# Binding the SseB N-terminal domain-containing protein with a minibinder

The target is an SseB protein N-terminal domain-containing protein from Cyanobacteriota. Its binding site combines a β-strand available for backbone pairing with a neighboring helical surface and several loops.

Target sequence: MDIEKQIQTLIDEAPDQTTGQAISLVAPLLKEIAGQLPRQLYYVVQSLGQGWVMTTLRGRQDPKTTKTVVYAYPSLEAAAASAADNPQMMALPHPSTHLLFQLLSLKQLDSIIFMQVKGKGQGIEVPRTMLEQVMRAQLQQLKEKGEPPADIA

The starting binder has 71 residues. It lays two helices against the target, pairs a strand with the target's strand, and runs a long loop across the adjacent surface.

Starting sequence: MTRRERVIAAIEAYLDYMRNNPPDPSLVEEIDQEFDLPGDPPEYEVIEVALVNPRAAQRRMERFLVREANR

Predicted starting complex, target first:
Amino acid sequence: MDIEKQIQTLIDEAPDQTTGQAISLVAPLLKEIAGQLPRQLYYVVQSLGQGWVMTTLRGRQDPKTTKTVVYAYPSLEAAAASAADNPQMMALPHPSTHLLFQLLSLKQLDSIIFMQVKGKGQGIEVPRTMLEQVMRAQLQQLKEKGEPPADIA
Amino acid sequence: MTRRERVIAAIEAYLDYMRNNPPDPSLVEEIDQEFDLPGDPPEYEVIEVALVNPRAAQRRMERFLVREANR
């Protein structure tokens, strides 16, 4: 499913018009970041109750540093290998923009790690704070547009 | 309200939500089951595995944003 259709699905599935409008306002951010990912669909290991498996990592060289991550796999086979045939878990597909939107809502989740195809190196980490930083930049730019451009404010 | 004003309001509401609302522990369930998860990134080790509820978190964020839009 291409990125434009992914965004339209997010908007269409919103519970009301106000929420749909809010999604449409962050859609350019979602499309920009998802466009940098090598795939448009990723698999997440999750429970039958639809909870995503979230892993807490601790820095080996700095034990005070922790972060929480969800792994997003490039194929069903990669996700199934990671789940090690655990019968209480399943690997389900998610559009890349939907994962990024969910990342925005999850305060307990620091990053989604988009795993590479085997042999292609380390995963691509997208921290929620990076999405927030882009939004802060957009906010500042929009507020500057509200003043005449000939003015330094 | 113009589109620009709505974008500003939406981003401000989201950032306010993230700054002022603590993480809800009911959205996370620590689990004791063993998983064969991918190896740690070289600089990190796994210390805990949990389930996090993405749809419940999304609904909470959405409800907050609607409330702020109606304030």

Nothing here is measured in a laboratory: structures and outcomes alike are computed predictions. Each round alters the working design, the best so far, and is judged against it. Substitutions are carried forward only where stated.

## The long loop and the paired strand

Round 1 makes E43M in the binder's loop, where E43 forms a backbone hydrogen bond with target R60. Scoring E43M suggests essentially unchanged binding in the model. Methionine keeps the bond, although binder P41 leaves target L57. A contact made through the main chain probably depends little on the glutamate side chain.

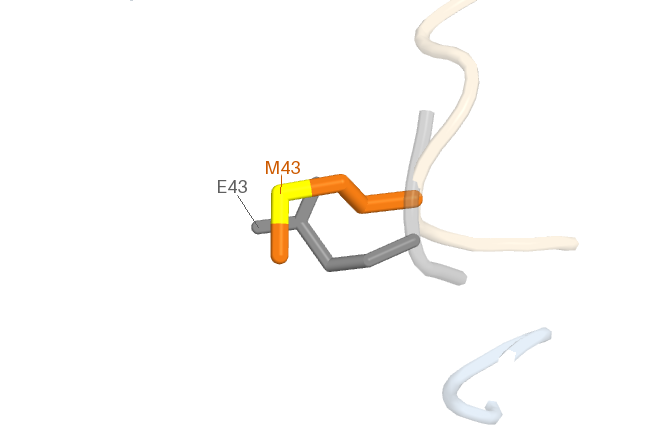
E43M, with the old side chain gray and the new one orange; target residues, otherwise blue, are too distant to be drawn. In every panel, a dashed line is a polar contact in that particular model; only those that persist from model to model count as bonds in the text.

Round 2 alters loop residue D36, which rests on target A84, and strand residue A50, which pairs with the backbone of target M54. The combination, D36E+A50S, is predicted to worsen binding greatly. S50 keeps the pairing, but E36 only grazes target Q122, the binder shifts, and its first helix loses contacts. Either substitution could be responsible.

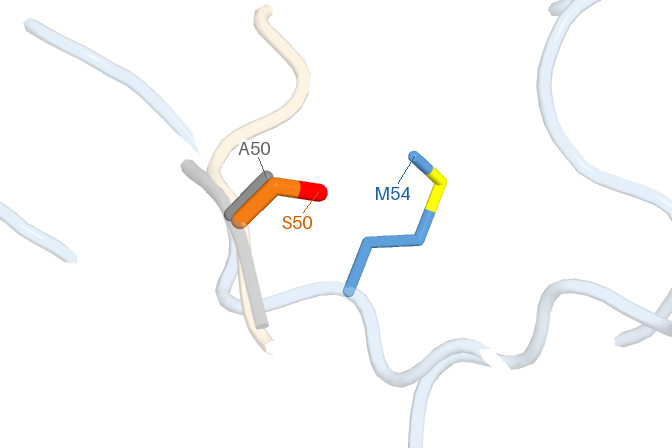
A50S beside target M54.

Round 3 makes Y44R in the paired strand. The tyrosine lies against target L57, R58, G59 and K67 and makes a backbone hydrogen bond to R60. The variant's predicted affinity comes out far behind that of the working design. The model finds no reliable placement for it. Arginine probably loses the ring's packing while bringing positive charge into an already basic patch.

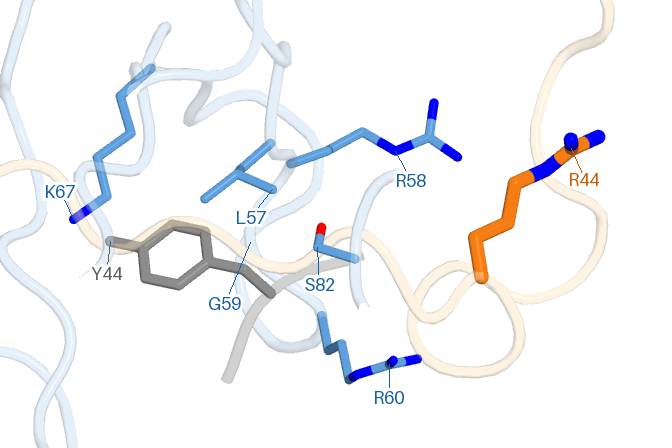
Y44R overlaid on the earlier pose, with target L57, R58, G59, R60 and K67.

Round 4 makes D24Y+L37A in the long loop. D24 has a backbone hydrogen bond to target Q108, and L37 brushes target T55 and S82. Scoring the pair predicts poorer binding. Neither new residue holds a lasting contact, and in the shifted pose binder I8 leaves target L139, L142 and K143. The original residues may help shape the loop and so position the helices.

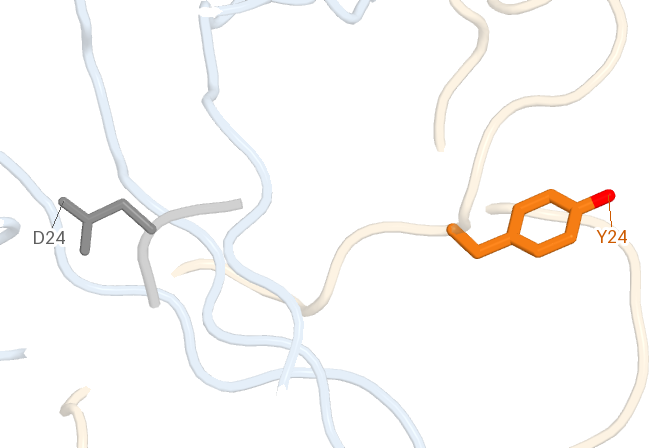
D24Y, with the old binder overlaid on the new pose and no target residue near enough to draw.

## The first helix and the paired strand

Round 5 changes A10, a first-helix residue just reaching target L25, and strand residue L51, which nestles among target S47, G51, V53 and M89. Consider A10K+L51S, which is expected to worsen binding. The binder adopts a different pose, with K10 finding no stable partner and S51 only skimming the target. Loss of leucine's nonpolar bulk is a plausible cause, though the lysine may contribute.

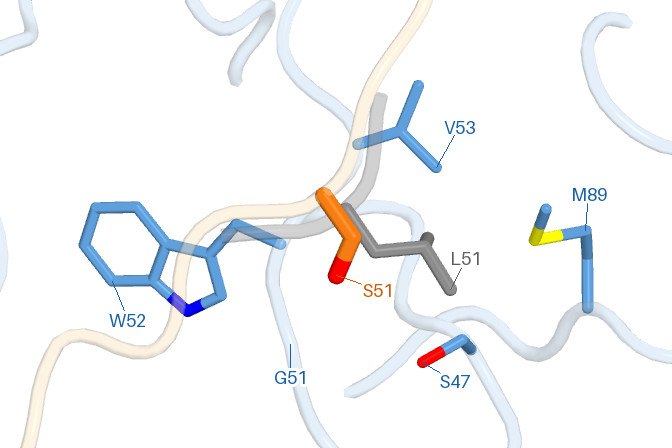
L51S among target S47, G51, W52, V53 and M89.

Round 6 makes Y14P+E45K. In the first helix, Y14 contacts target L104 and M135 and hydrogen-bonds to the L104 backbone. In the strand, E45 lies against target R58 and R60, forming a salt bridge with R58. The variant's computed affinity comes out behind. The pose shifts, P14 makes no steady contact, and K45 keeps its backbone pairing without the salt bridge. Proline tends to disrupt helices and lysine repels arginine, so both may cost something.

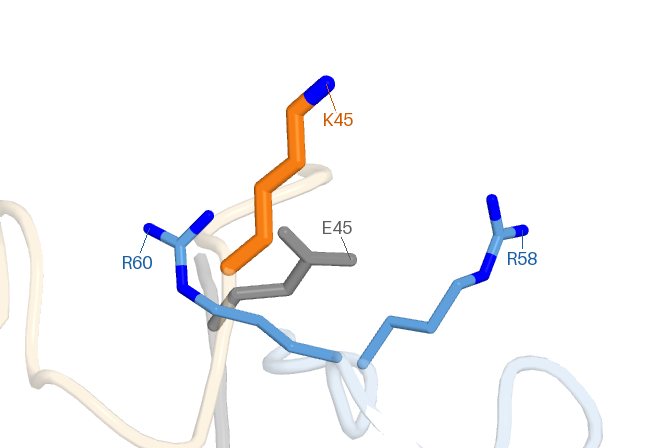
E45K beside target R58 and R60.

Round 7 makes Y44Q, replacing the ring that lies on target L57, R58, G59 and K67. Scoring Y44Q predicts much poorer binding. No dependable pose emerges. Since glutamine is neutral, charge repulsion cannot explain both results at this position, and loss of aromatic packing is the likelier common cause.

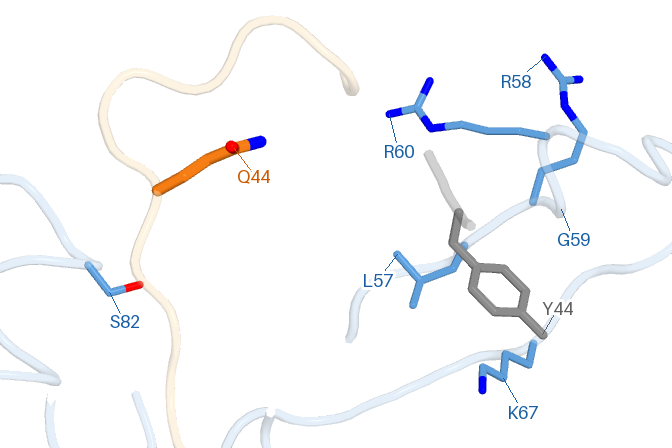
Y44Q overlaid on the earlier pose, with target L57, R58, G59, R60 and K67.

## The loop, the strand and the flanking helices

Round 8 changes loop residue D40, which scarcely reaches target R60, and strand residue E48, which pairs with the backbone of target T56. Consider D40Y+E48R, which is predicted to improve binding and becomes the working design. Y40 settles against target I113, M115, Q122 and G123, with hydrogen bonds to Y71 and the G123 backbone. R48 keeps the pairing and adds packing against target T56. The tyrosine appears to occupy a partly nonpolar patch, but its contribution cannot be separated from the arginine's.

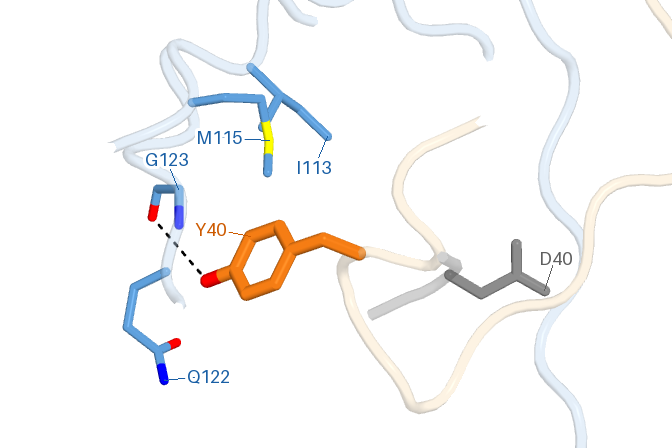
D40Y with target I113, M115, Q122 and G123, the old binder overlaid on the new pose.

Round 9 makes L15K+M61W, one substitution in each helix. L15 lies against target E132 and R136, and M61 against target F101 and S105. The variant's modelled affinity falls behind that of the working design. K15 holds no regular contact, whereas W61 keeps its neighbors and adds target L104. Lysine may be unwelcome near target R136, or the larger ring may disturb the seating of the helices.

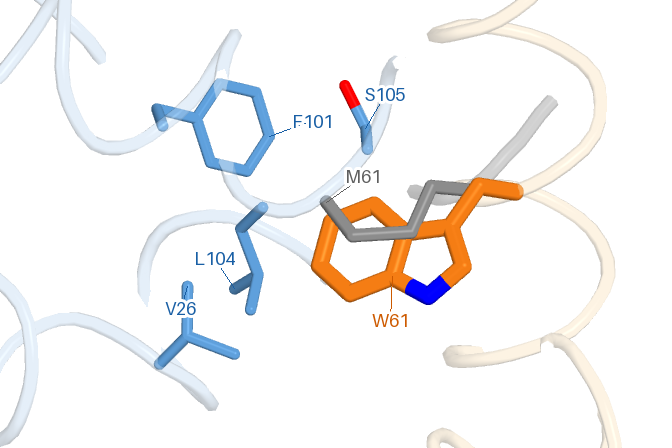
M61W among target V26, F101, L104 and S105.

Round 10 makes E34G+E43I in the loop, where the two glutamates form backbone hydrogen bonds to target N86 and R60, respectively. Scoring the pair predicts far poorer binding. The model cannot place the binder with confidence, so contacts offer no explanation. Glycine's flexibility or isoleucine's branching could alter the loop's shape.

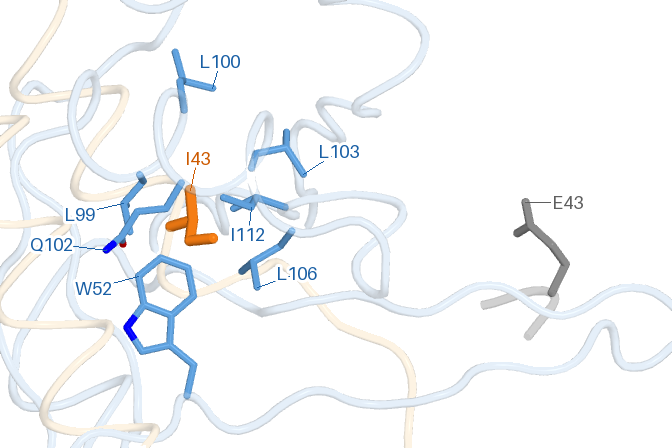
E43I overlaid on the earlier pose, with target residues including W52, L99, Q102 and L106.

Round 11 makes R4S near the start of the first helix. R4 touches target L142 and G146 and hydrogen-bonds to the L142 backbone. This substitution is predicted to improve binding greatly, and it joins the working design. S4 only brushes target P149 and I152. However, binder R3 now hydrogen-bonds to target Q21, and binder V7 trades target L142 for Q21 and A22. Although binder E12 and Y14 lose some packing, removing the long arginine seems to let the helix settle more favorably.

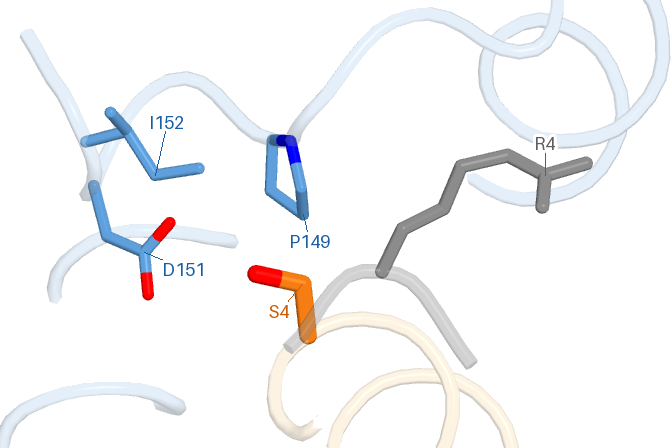
R4S with target P149, D151 and I152, the old binder overlaid on the new pose.

## Contacts along and beside the target's strand

Round 12 makes Q33T+P54W. Loop residue Q33 lightly touches target N86, Q88 and M89, while P54, early in the second helix, rests on target W52. The variant's predicted affinity comes out far behind. It has no trustworthy pose. Tryptophan may crowd or reshape the junction of strand and helix, though an effect of Q33T cannot be excluded.

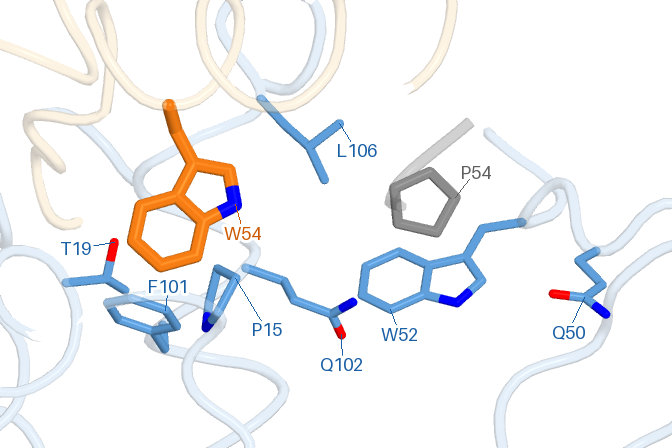
P54W overlaid on the earlier pose, with target residues including W52, F101, Q102 and L106.

Round 13 makes E34H+A50L, at loop and strand positions that bond through their backbones to target N86 and M54, respectively. Scoring the pair predicts roughly unchanged binding, and the working design stays as it is. Both bonds persist, and L50 adds side-chain packing against target M54. Backbone contacts probably explain the tolerance, and the extra packing brings no evident net gain.

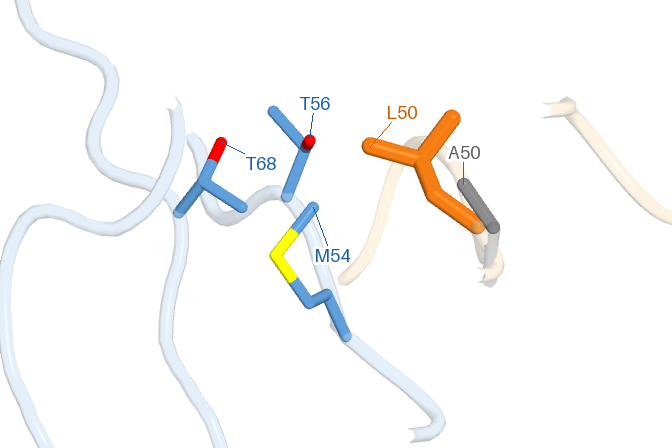
A50L beside target M54, T56 and T68.

Round 14 alters binder Y40, seated against target I113, M115 and G121 through G123, and binder R48, which lies on target T56. Consider Y40L+R48E, which is expected to weaken binding. L40 touches target L57 instead and lacks the tyrosine's hydrogen bonds, E48 retains only backbone pairing, and binder P38 leaves target Y71 and Y73. Nonpolar character alone may be insufficient at position 40, but the simultaneous reversal at 48 leaves this uncertain.

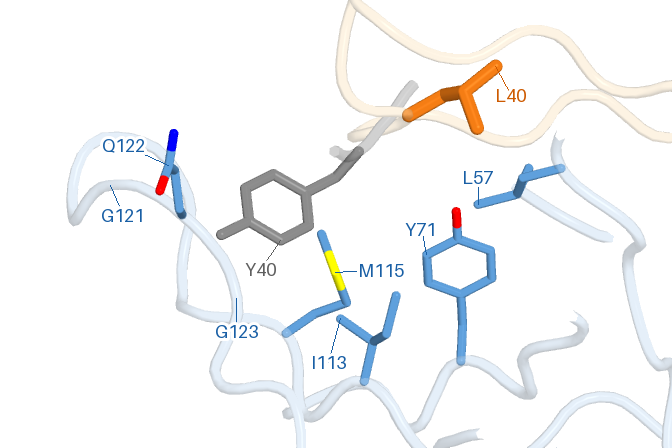
Y40L with target L57, Y71, I113, M115 and G121 through G123.

Round 15 makes L15E+V46Y. Helix residue L15 now contacts target E132, M135 and R136, and strand residue V46 contacts target T55. The variant's computed affinity trails that of the working design. E15 forms a salt bridge with target R136, but binder D16 loses its own, while Y46 still rests on target T55. Giving up leucine's packing merely to exchange salt bridges may be the cost, although the bulkier Y46 could share it.

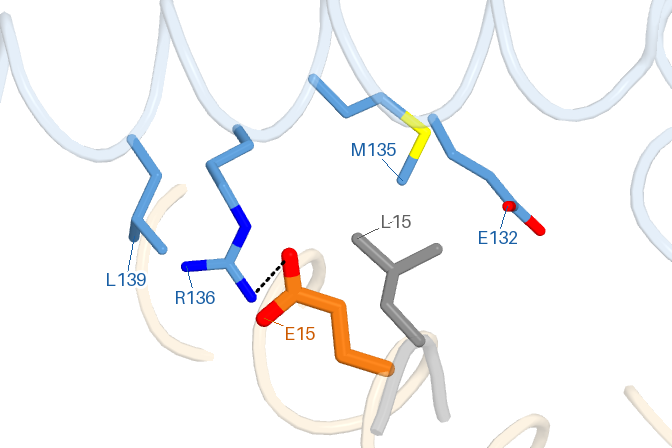
L15E among target E132, M135, R136 and L139.

Round 16 makes P54A, replacing the second-helix proline that rests on target W52. Scoring P54A predicts much poorer binding. The model settles on no convincing pose. Since both small and large replacements accompany this result, proline itself probably matters, through its fit against target W52 or its restraint of the backbone.

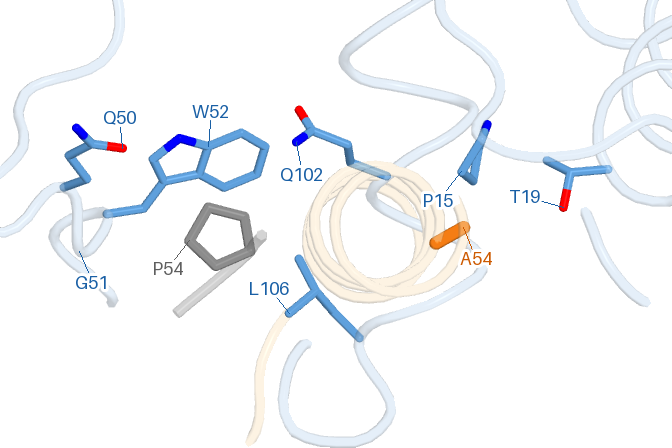
P54A overlaid on the earlier pose, with target residues including Q50, G51, W52 and Q102.

## The whole interface

The best design overall carries R4S+D40Y+E48R and is predicted to bind far better than the starting design, with a confidently modelled interface.

Final sequence: MTRSERVIAAIEAYLDYMRNNPPDPSLVEEIDQEFDLPGYPPEYEVIRVALVNPRAAQRRMERFLVREANR

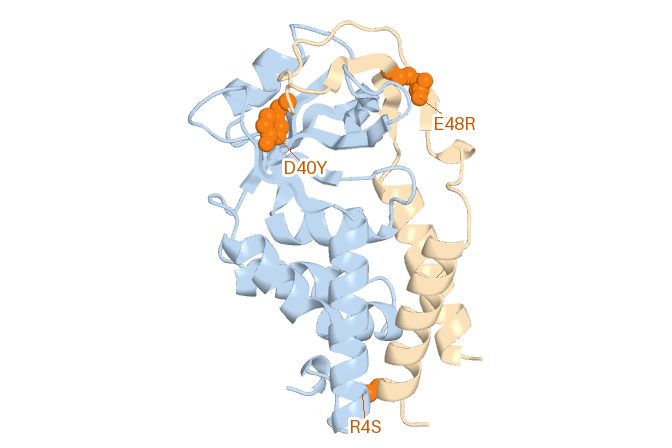
The final complex, with the target pale blue, the binder pale orange and the side chains that differ from the start as orange spheres.

The predictions favor a binder strand paired along target W52 to R58, with tyrosine at binder position 44 and proline at 54. Single substitutions support both of these choices. They also favor small serine over arginine at position 4, which appears to free the first helix to engage target Q21 and A22.

Evidence from paired substitutions is less certain. It supports tyrosine at binder position 40 against target I113 and M115, together with arginine at 48. It also supports keeping the binder's nonpolar L15 and L51, its aromatic Y14, and its acidic E45 opposite target R58.

Binder positions 34, 43 and 50 bond through the backbone and accept some replacements, though each also appears in a pair predicted to bind far worse. The predictions discourage removing the rings at 44 and 54 and, more tentatively, placing proline within the first helix, glycine at 34, or charged and polar residues where the leucines pack. Added contacts do not by themselves bring better predicted binding, which seems to depend on strand, loop and helices all staying seated together.